Engineer: The target is the Bdellovibrio serine protease spb1, or possibly one domain of it: MKVLLLLISIGAFLGCARPDYISAQEWQRLNGNPLPANTCTGEFKALGICARLQWTKTPNSTEAQEFLLELQGDTSLFDDISIILWMPSMGHGSAPVKIEKLSATQYRITNVYFIMPGDWDVRMSLKKSGQTLDQLFIPLMVP

The starting binder is a nanobody, numbered sequentially rather than by an antibody scheme: DVQLQASGGGSVQAGGSLRLSCVASQNLSDDTLMGWYRQVPGSQRERVALIINDITIYAGSVEGRFTISRDNAKNSIYLQMNNLKPEDSAVYYCRAYVGEDYWGQGTQVTVSS

In silico complex, binder last:
């Protein structure tokens, strides 16, 4: 129990040094160069917020993945974000993702599991007081 | 295609009030995001207030002084501007987002000290 608490504490306390955790810099290195200032994966057009998704590995249907979500714009306009994985052609989703807010502009999204190959959306909604203010769908072909 | 007509601008002394109106050419539902933006020459257009359903959002510089409202019967939104300051001087534009942006032509507000 004390050893487990210490490991959890060291992971949280060190912030940067869990054995299986990589830094934001290393994450970006594995996924290529930073986006140019005028390049977004997509845009929340109602609020004018640019979204960039950077994956730890190429999306696939064999294992759970994760991505970093970086937002550019006035992030004070919303107080919550929801993200789901959806297959438009099949009319169903996947298991809930886990969303960890790292800062006002960065979120770590884990448990991203595309349960079968095909055309998927990453469907994101910006919310305030439980109400959707804006939506962005990022289409992906997942092998 | 949505057309927006903004009106109600004018000149006023600091501490005064103005009410801006924006009329849409067609019925827009409560879940249509609408708002007011302002621009001074040489600067980017900045958000002043947004409204969607019962949610209102204000720029920090106007919160407590400005109130956005909607009247669906008149296809209109309004901006009540109280306790006006010289830094509120700008061209005010109304906006509607219906899958894409629609902008009014703007109405000038001038606040003298």
């Amino acid at each position: 129990m004390k050893v487990l608490l210490l490991l959890i504490s060291i992971g949280a306390f060190l912030g940067c040094a869990r054995p299986d955790y990589i830094s934001a810099q290393e994450w970006q290195r594995l996924n290529g160069n930073p986006l140019p200032a005028n390049t977004c994966t997509g845009e929340f057009k109602a609020l004018g917020i640019c979204a960039r998704l950077q994956w730890t590995k190429t999306p696939n249907s064999t294992e759970a993945q994760e991505f970093l979500l970086e937002l550019q714009g006035d992030t004070s306009l919303f107080d919550d974000i929801s993200i789901i994985l959806w297959m438009p052609s099949m009319g169903h989703g996947s298991a809930p993702v886990k969303i960890e807010k790292l800062s006002a502009t960065q979120y770590r999204i884990t448990n991203v599991y595309f349960i079968m190959p095909g055309d998927w959306d990453v469907r994101m909604s910006l919310k305030k007081s439980g109400q959707t203010l804006d939506q962005l769908f990022i289409p992906l072909m997942v092998p | 295609d949505v057309q927006l007509q903004a009106s109600g601008g004018g000149s006023v002394q600091a501490g005064g009030s103005l009410r801006l109106s924006c009329v849409a050419s067609q019925n827009l539902s409560d879940d249509t995001l609408m708002g007011w933006y302002r621009q001074v020459p040489g600067s980017q257009r900045e958000r002043v207030a947004l409204i969607i359903n019962d949610i209102t959002i204000y720029a920090g510089s106007v919160e407590g002084r400005f109130t956005i409202s909607r009247d669906n019967a008149k296809n209109s939104i309004y901006l009540q501007m109280n306790n006006l300051k010289p830094e509120d001087s700008a061209v005010y534009y109304c906006r509607a987002y219906v899958g894409e942006d629609y902008w009014g032509q703007g109405t000038q507000v001038t606040v003298s000290s």

Where is the site?

Analyst: It comprises the target's loop residues K45, A46, L47, D74 and S129, helix residue L77, and strand residues K128, Q131, T132 and L133. All structures and binding outcomes here are computed, not measured. The starting design, our first parent, has no reliably predicted position on the target.

Engineer: With binder mutations I55->Y in CDR2 and Y97->L in CDR3, is binding stronger or weaker?

Analyst: Weaker, by prediction. One position gains an aromatic ring and the other loses one, but neither parent nor variant docks convincingly, so contacts offer no explanation.

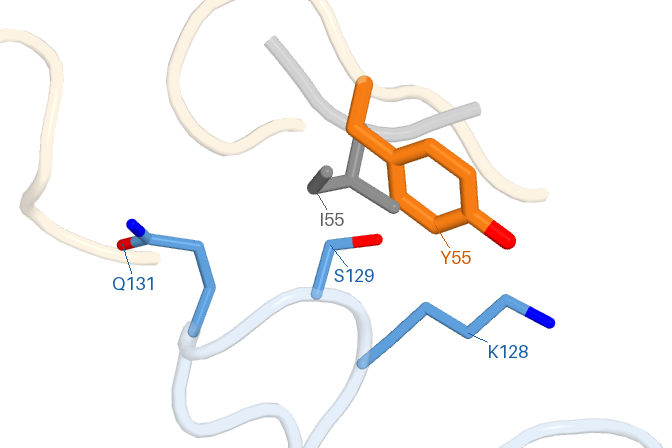
I55->Y near target K128, S129 and Q131, with the old side chain gray, the new one orange and target residues blue. Each close-up shows one of several predicted models, with close polar atoms joined by dashes; a bond that most other predictions lack is treated as absent in the text.

Engineer: Could L33->I in CDR1 with I57->T in CDR2 weaken the interaction?

Analyst: Yes, it is predicted to. Isoleucine moves the branch at 33, and threonine makes 57 more polar. The placement stays uncertain, leaving the cause unknown.

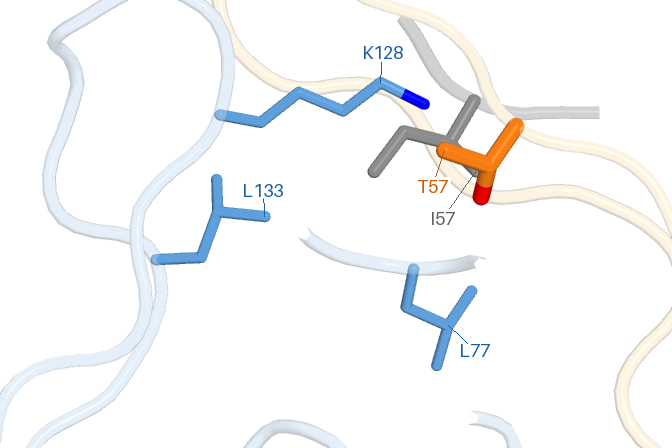
I57->T with target L77, K128 and L133.

Engineer: Are I57->V and CDR3's R95->M worth keeping?

Analyst: Not especially; predicted binding barely changes. A binding position does emerge, with binder V57 against target A46 and binder M95 against target K45. These nonpolar contacts bring no net gain, so the parent stays.

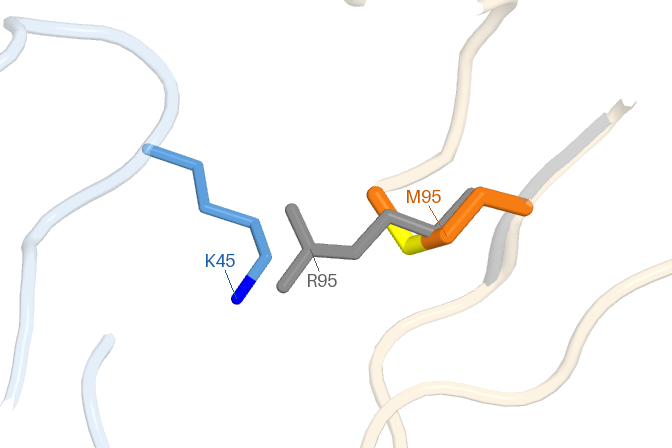
R95->M beside target K45, with the old binder laid onto the new pose.

Engineer: Could L33->K with CDR2's I52->N cost the binder some grip?

Analyst: Yes, the modelled grip loosens. Both replace hydrophobic side chains with polar ones, but there are no dependable contacts to show which matters.

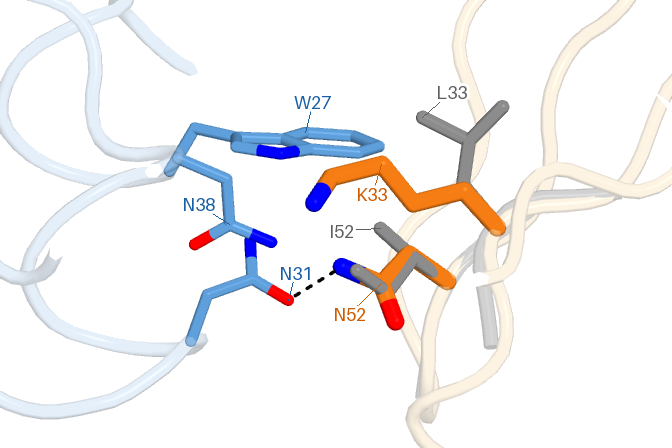
L33->K and I52->N with target W27, N31 and N38, the old binder laid onto the new pose.

Engineer: Does the R95->W, Y97->S variant bind more tightly than the parent?

Analyst: No, less tightly in the prediction. CDR3 trades a charge for a large ring at 95 and loses its ring at 97. The docking remains too uncertain to explain the decline.

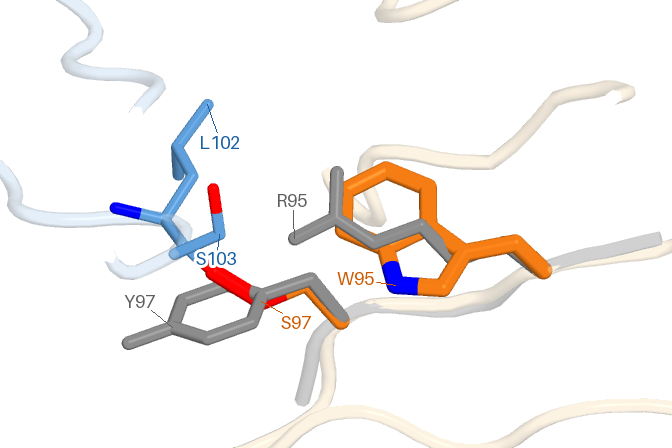
R95->W and Y97->S with target L102 and S103, the old binder laid onto the new pose.

Engineer: Would I52->L with Y97->L make a stronger or weaker binder?

Analyst: A predicted weaker one, again without trustworthy contacts. Both variants containing L97 fare worse, though each carries another mutation.

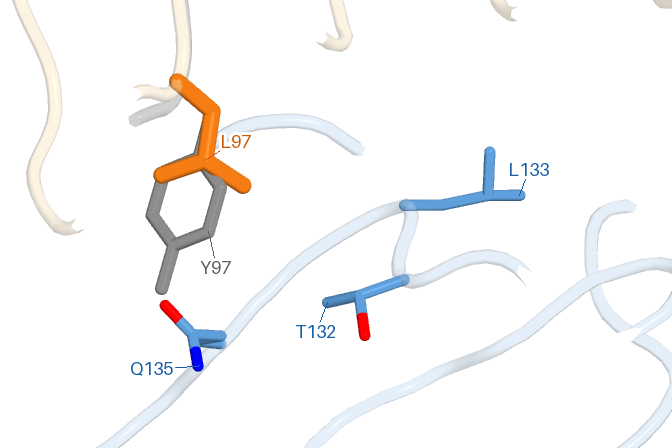
Y97->L with target T132, L133 and Q135, the old binder laid onto the new pose.

Engineer: Could CDR1's T32->V together with Y97->F weaken the interaction?

Analyst: Unlikely; predicted binding becomes far stronger, and this is the new parent. Each mutation makes a side chain less polar by giving up a hydroxyl. The binder now settles into place, with F97 against target K45 and A46, whose side-chain carbons plausibly suit a plain ring. V32 makes no consistent contact, but may contribute indirectly.

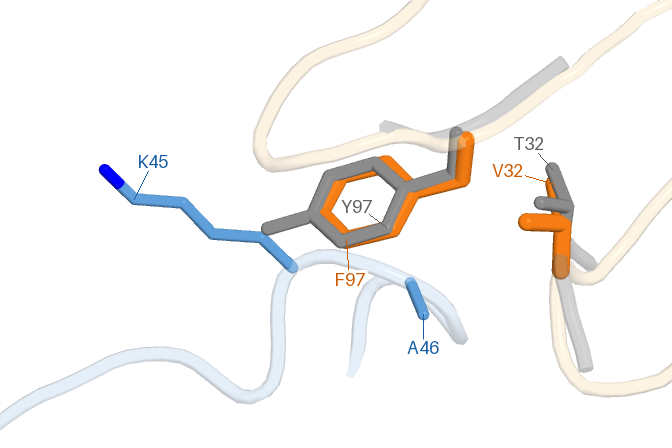
Y97->F and T32->V with target K45 and A46.

Engineer: Are L33->F and I57->Y worth adopting?

Analyst: No, predicted binding declines sharply. In the parent, L33 grazes target A46, L47 and L133, while I57 rests on target K128. The variant loses its defined placement. The rings may crowd the interface, though either could be responsible.

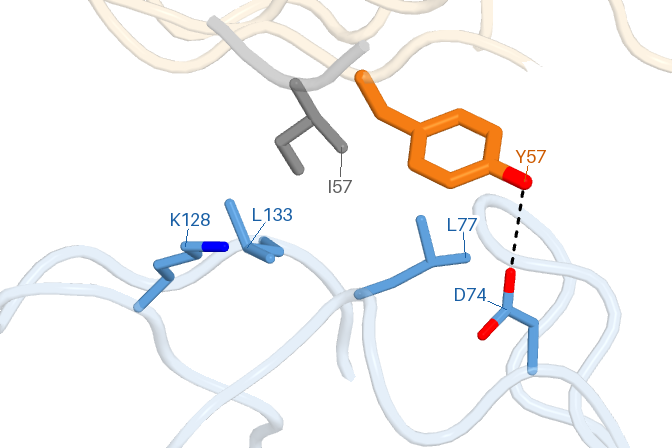
I57->Y with target D74, L77, K128 and L133.

Engineer: Could I52->V alone cost some grip?

Analyst: No, the modelled grip stays about the same, and the parent is retained. I52 leans on target L133, whereas the shorter valine only brushes T132 and L133. Binder I55 gains contact with L133, while binder N53 loses its hydrogen bond to target Q131. The changes may offset each other.

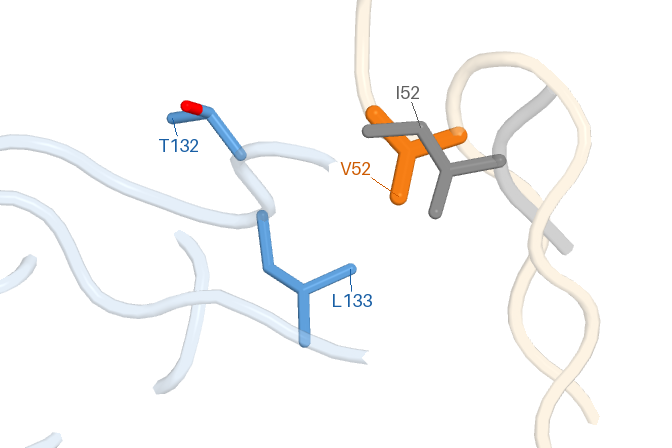
I52->V with target T132 and L133.

Engineer: With N53->R and I55->F, both in CDR2, is binding tighter than the parent's?

Analyst: No, it is predicted to be far weaker. N53 hydrogen-bonds to target Q131 and I55 lies against target K128 and Q131, but the variant has no credible docking. Added bulk or a positive charge near K128 might be the trouble.

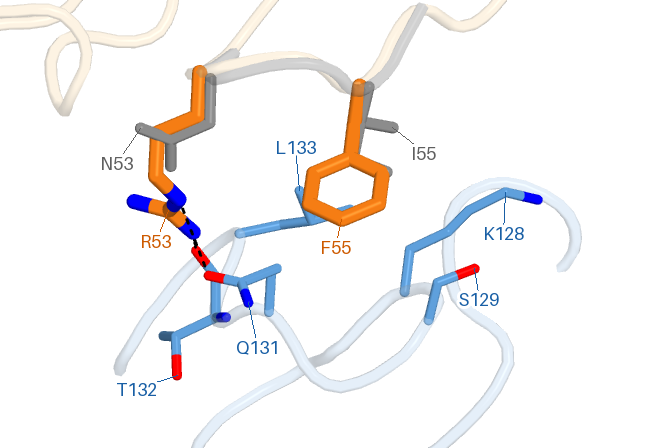
I55->F and N53->R with target K128, S129, Q131, T132 and L133.

Engineer: Does R95->Y give a stronger or weaker binder?

Analyst: Far weaker, by prediction. R95 hydrogen-bonds to the target backbone at K45 and A46, and with tyrosine the complex becomes uncertain. This single mutation suggests that arginine's reach and hydrogen-bond donors anchor this arrangement in a way the rigid ring cannot.

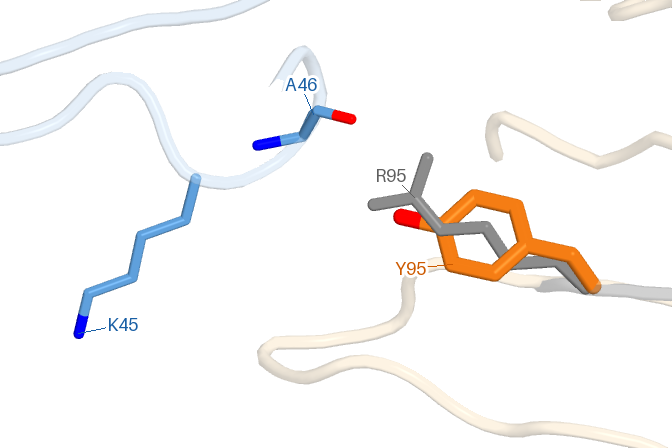
R95->Y with target K45 and A46, the variant laid onto the earlier design's pose.

Engineer: Could the reversion F97->Y weaken the interaction?

Analyst: Yes, the prediction is weaker. Both rings lie against target K45 and A46, so the contacts don't explain it; perhaps the hydroxyl sheds water without finding a partner. This isolates an advantage for F97. The variant also docks, unlike the start, from which it differs only by V32, suggesting that valine helps too.

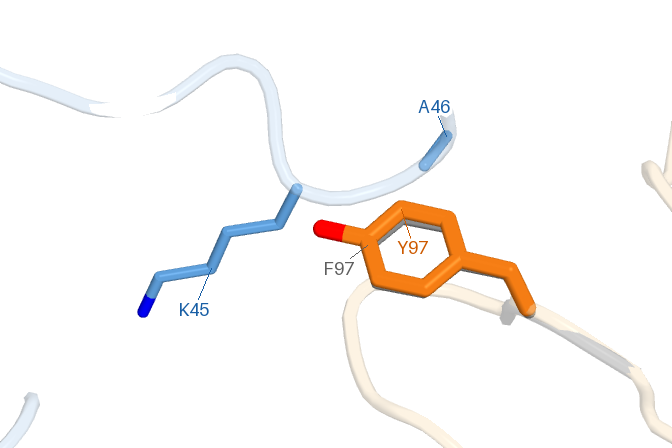
F97->Y with target K45 and A46, the old binder laid onto the new pose.

Engineer: Is N53->G worth keeping?

Analyst: Yes, predicted binding improves, making this the parent. Asparagine's hydrogen bond to target Q131 gives way to a faint touch from glycine. Exposed hydrogen bonds compete with water and can be worth little, and glycine may let CDR2 turn more comfortably.

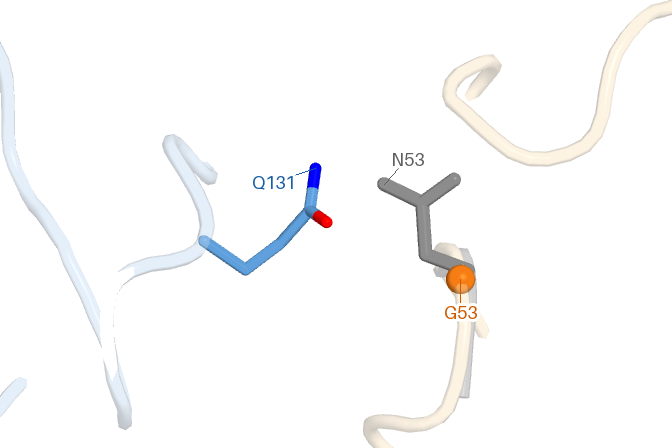
N53->G with target Q131.

Engineer: Could R95->T with F97->Y cost some grip?

Analyst: Yes, the modelled grip loosens greatly. The parent's R95 bonds to the backbone of target K45 and A46 and rests on A46, while F97 covers both residues. The variant has no dependable placement. Threonine is probably too short to replace those bonds, but tyrosine alone is already unfavorable, so both may contribute.

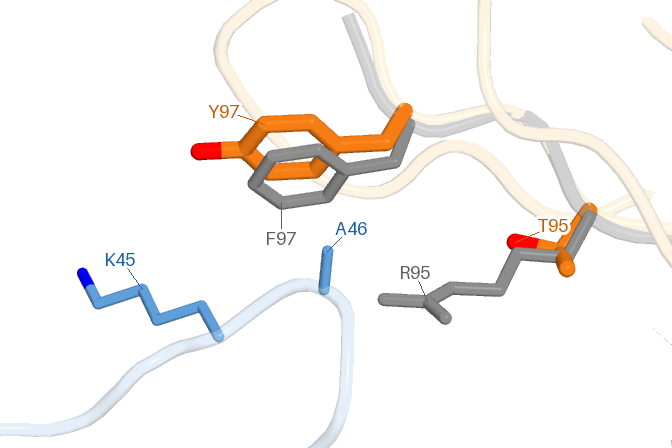
F97->Y and R95->T with target K45 and A46, the variant laid onto the earlier design's pose.

Engineer: Does the I52->V, I55->V variant bind more tightly than the parent?

Analyst: Yes, more tightly as modelled, and it becomes the parent. Position 52 keeps contact with target Q131 and L133, and 55 with K128 and Q131, while binder I57 newly reaches target L77. Shorter side chains may let CDR2 sit closer. V52 alone is neutral in the earlier parent with N53, but V55 is untested alone, so credit goes to the pair.

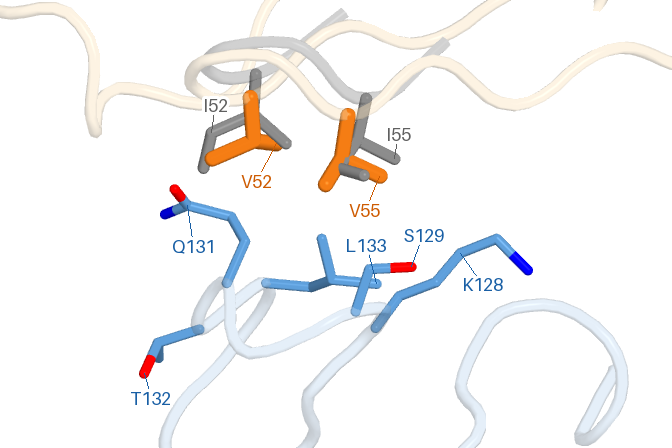
I55->V and I52->V with target K128, S129, Q131, T132 and L133.

Engineer: Would L33->F with R95->Y bind more strongly or more weakly?

Analyst: Far more weakly, by prediction. The parent has L33's light contacts with target A46, L47 and L133 and R95's backbone bonds to K45 and A46, whereas the variant cannot be placed reliably. That fits the effect of Y95 alone, leaving F33's share unclear.

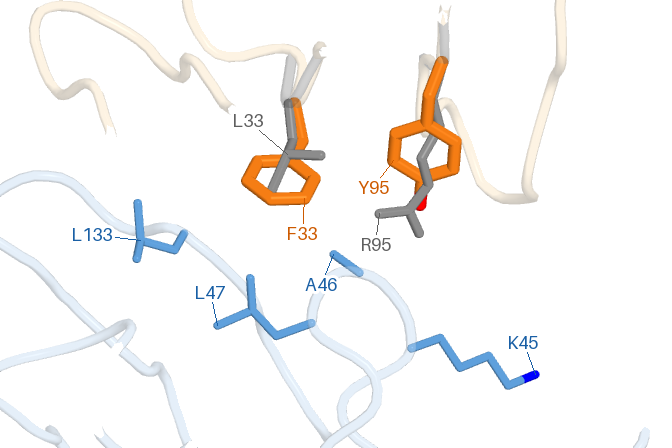
L33->F and R95->Y with target K45, A46, L47 and L133, the variant laid onto the earlier design's pose.

Engineer: Which design is best overall?

Analyst: The one carrying T32->V, I52->V, N53->G, I55->V and Y97->F, which has a confidently modelled interface and far better predicted binding than the start: DVQLQASGGGSVQAGGSLRLSCVASQNLSDDVLMGWYRQVPGSQRERVALIVGDVTIYAGSVEGRFTISRDNAKNSIYLQMNNLKPEDSAVYYCRAFVGEDYWGQGTQVTVSS

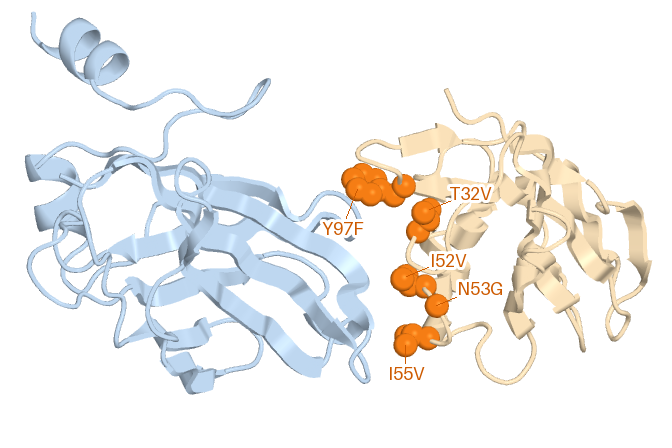
The whole final complex, target pale blue and binder pale orange, with side chains that differ from the start as orange spheres.

Engineer: What does this target want from a binder?

Analyst: At the target's K45 and A46 loop, the predictions favor arginine at binder 95 for backbone hydrogen bonds and phenylalanine at 97 for nonpolar contact. In CDR2 they favor compact hydrophobic side chains: V52 against target Q131 and L133, V55 against K128 and Q131, and I57 against L77 and K128. Glycine is preferred to asparagine at 53, and V32 seems to help indirectly. The binder's framework R47 forms a salt bridge with target D74 and rests on L77, though no variant tests it.

The predictions most clearly disfavor tyrosine at binder 95 or 97. They also caution against aromatic rings at 33, 55 and 57, arginine at 53 and threonine at 95, although those appear only in paired mutations.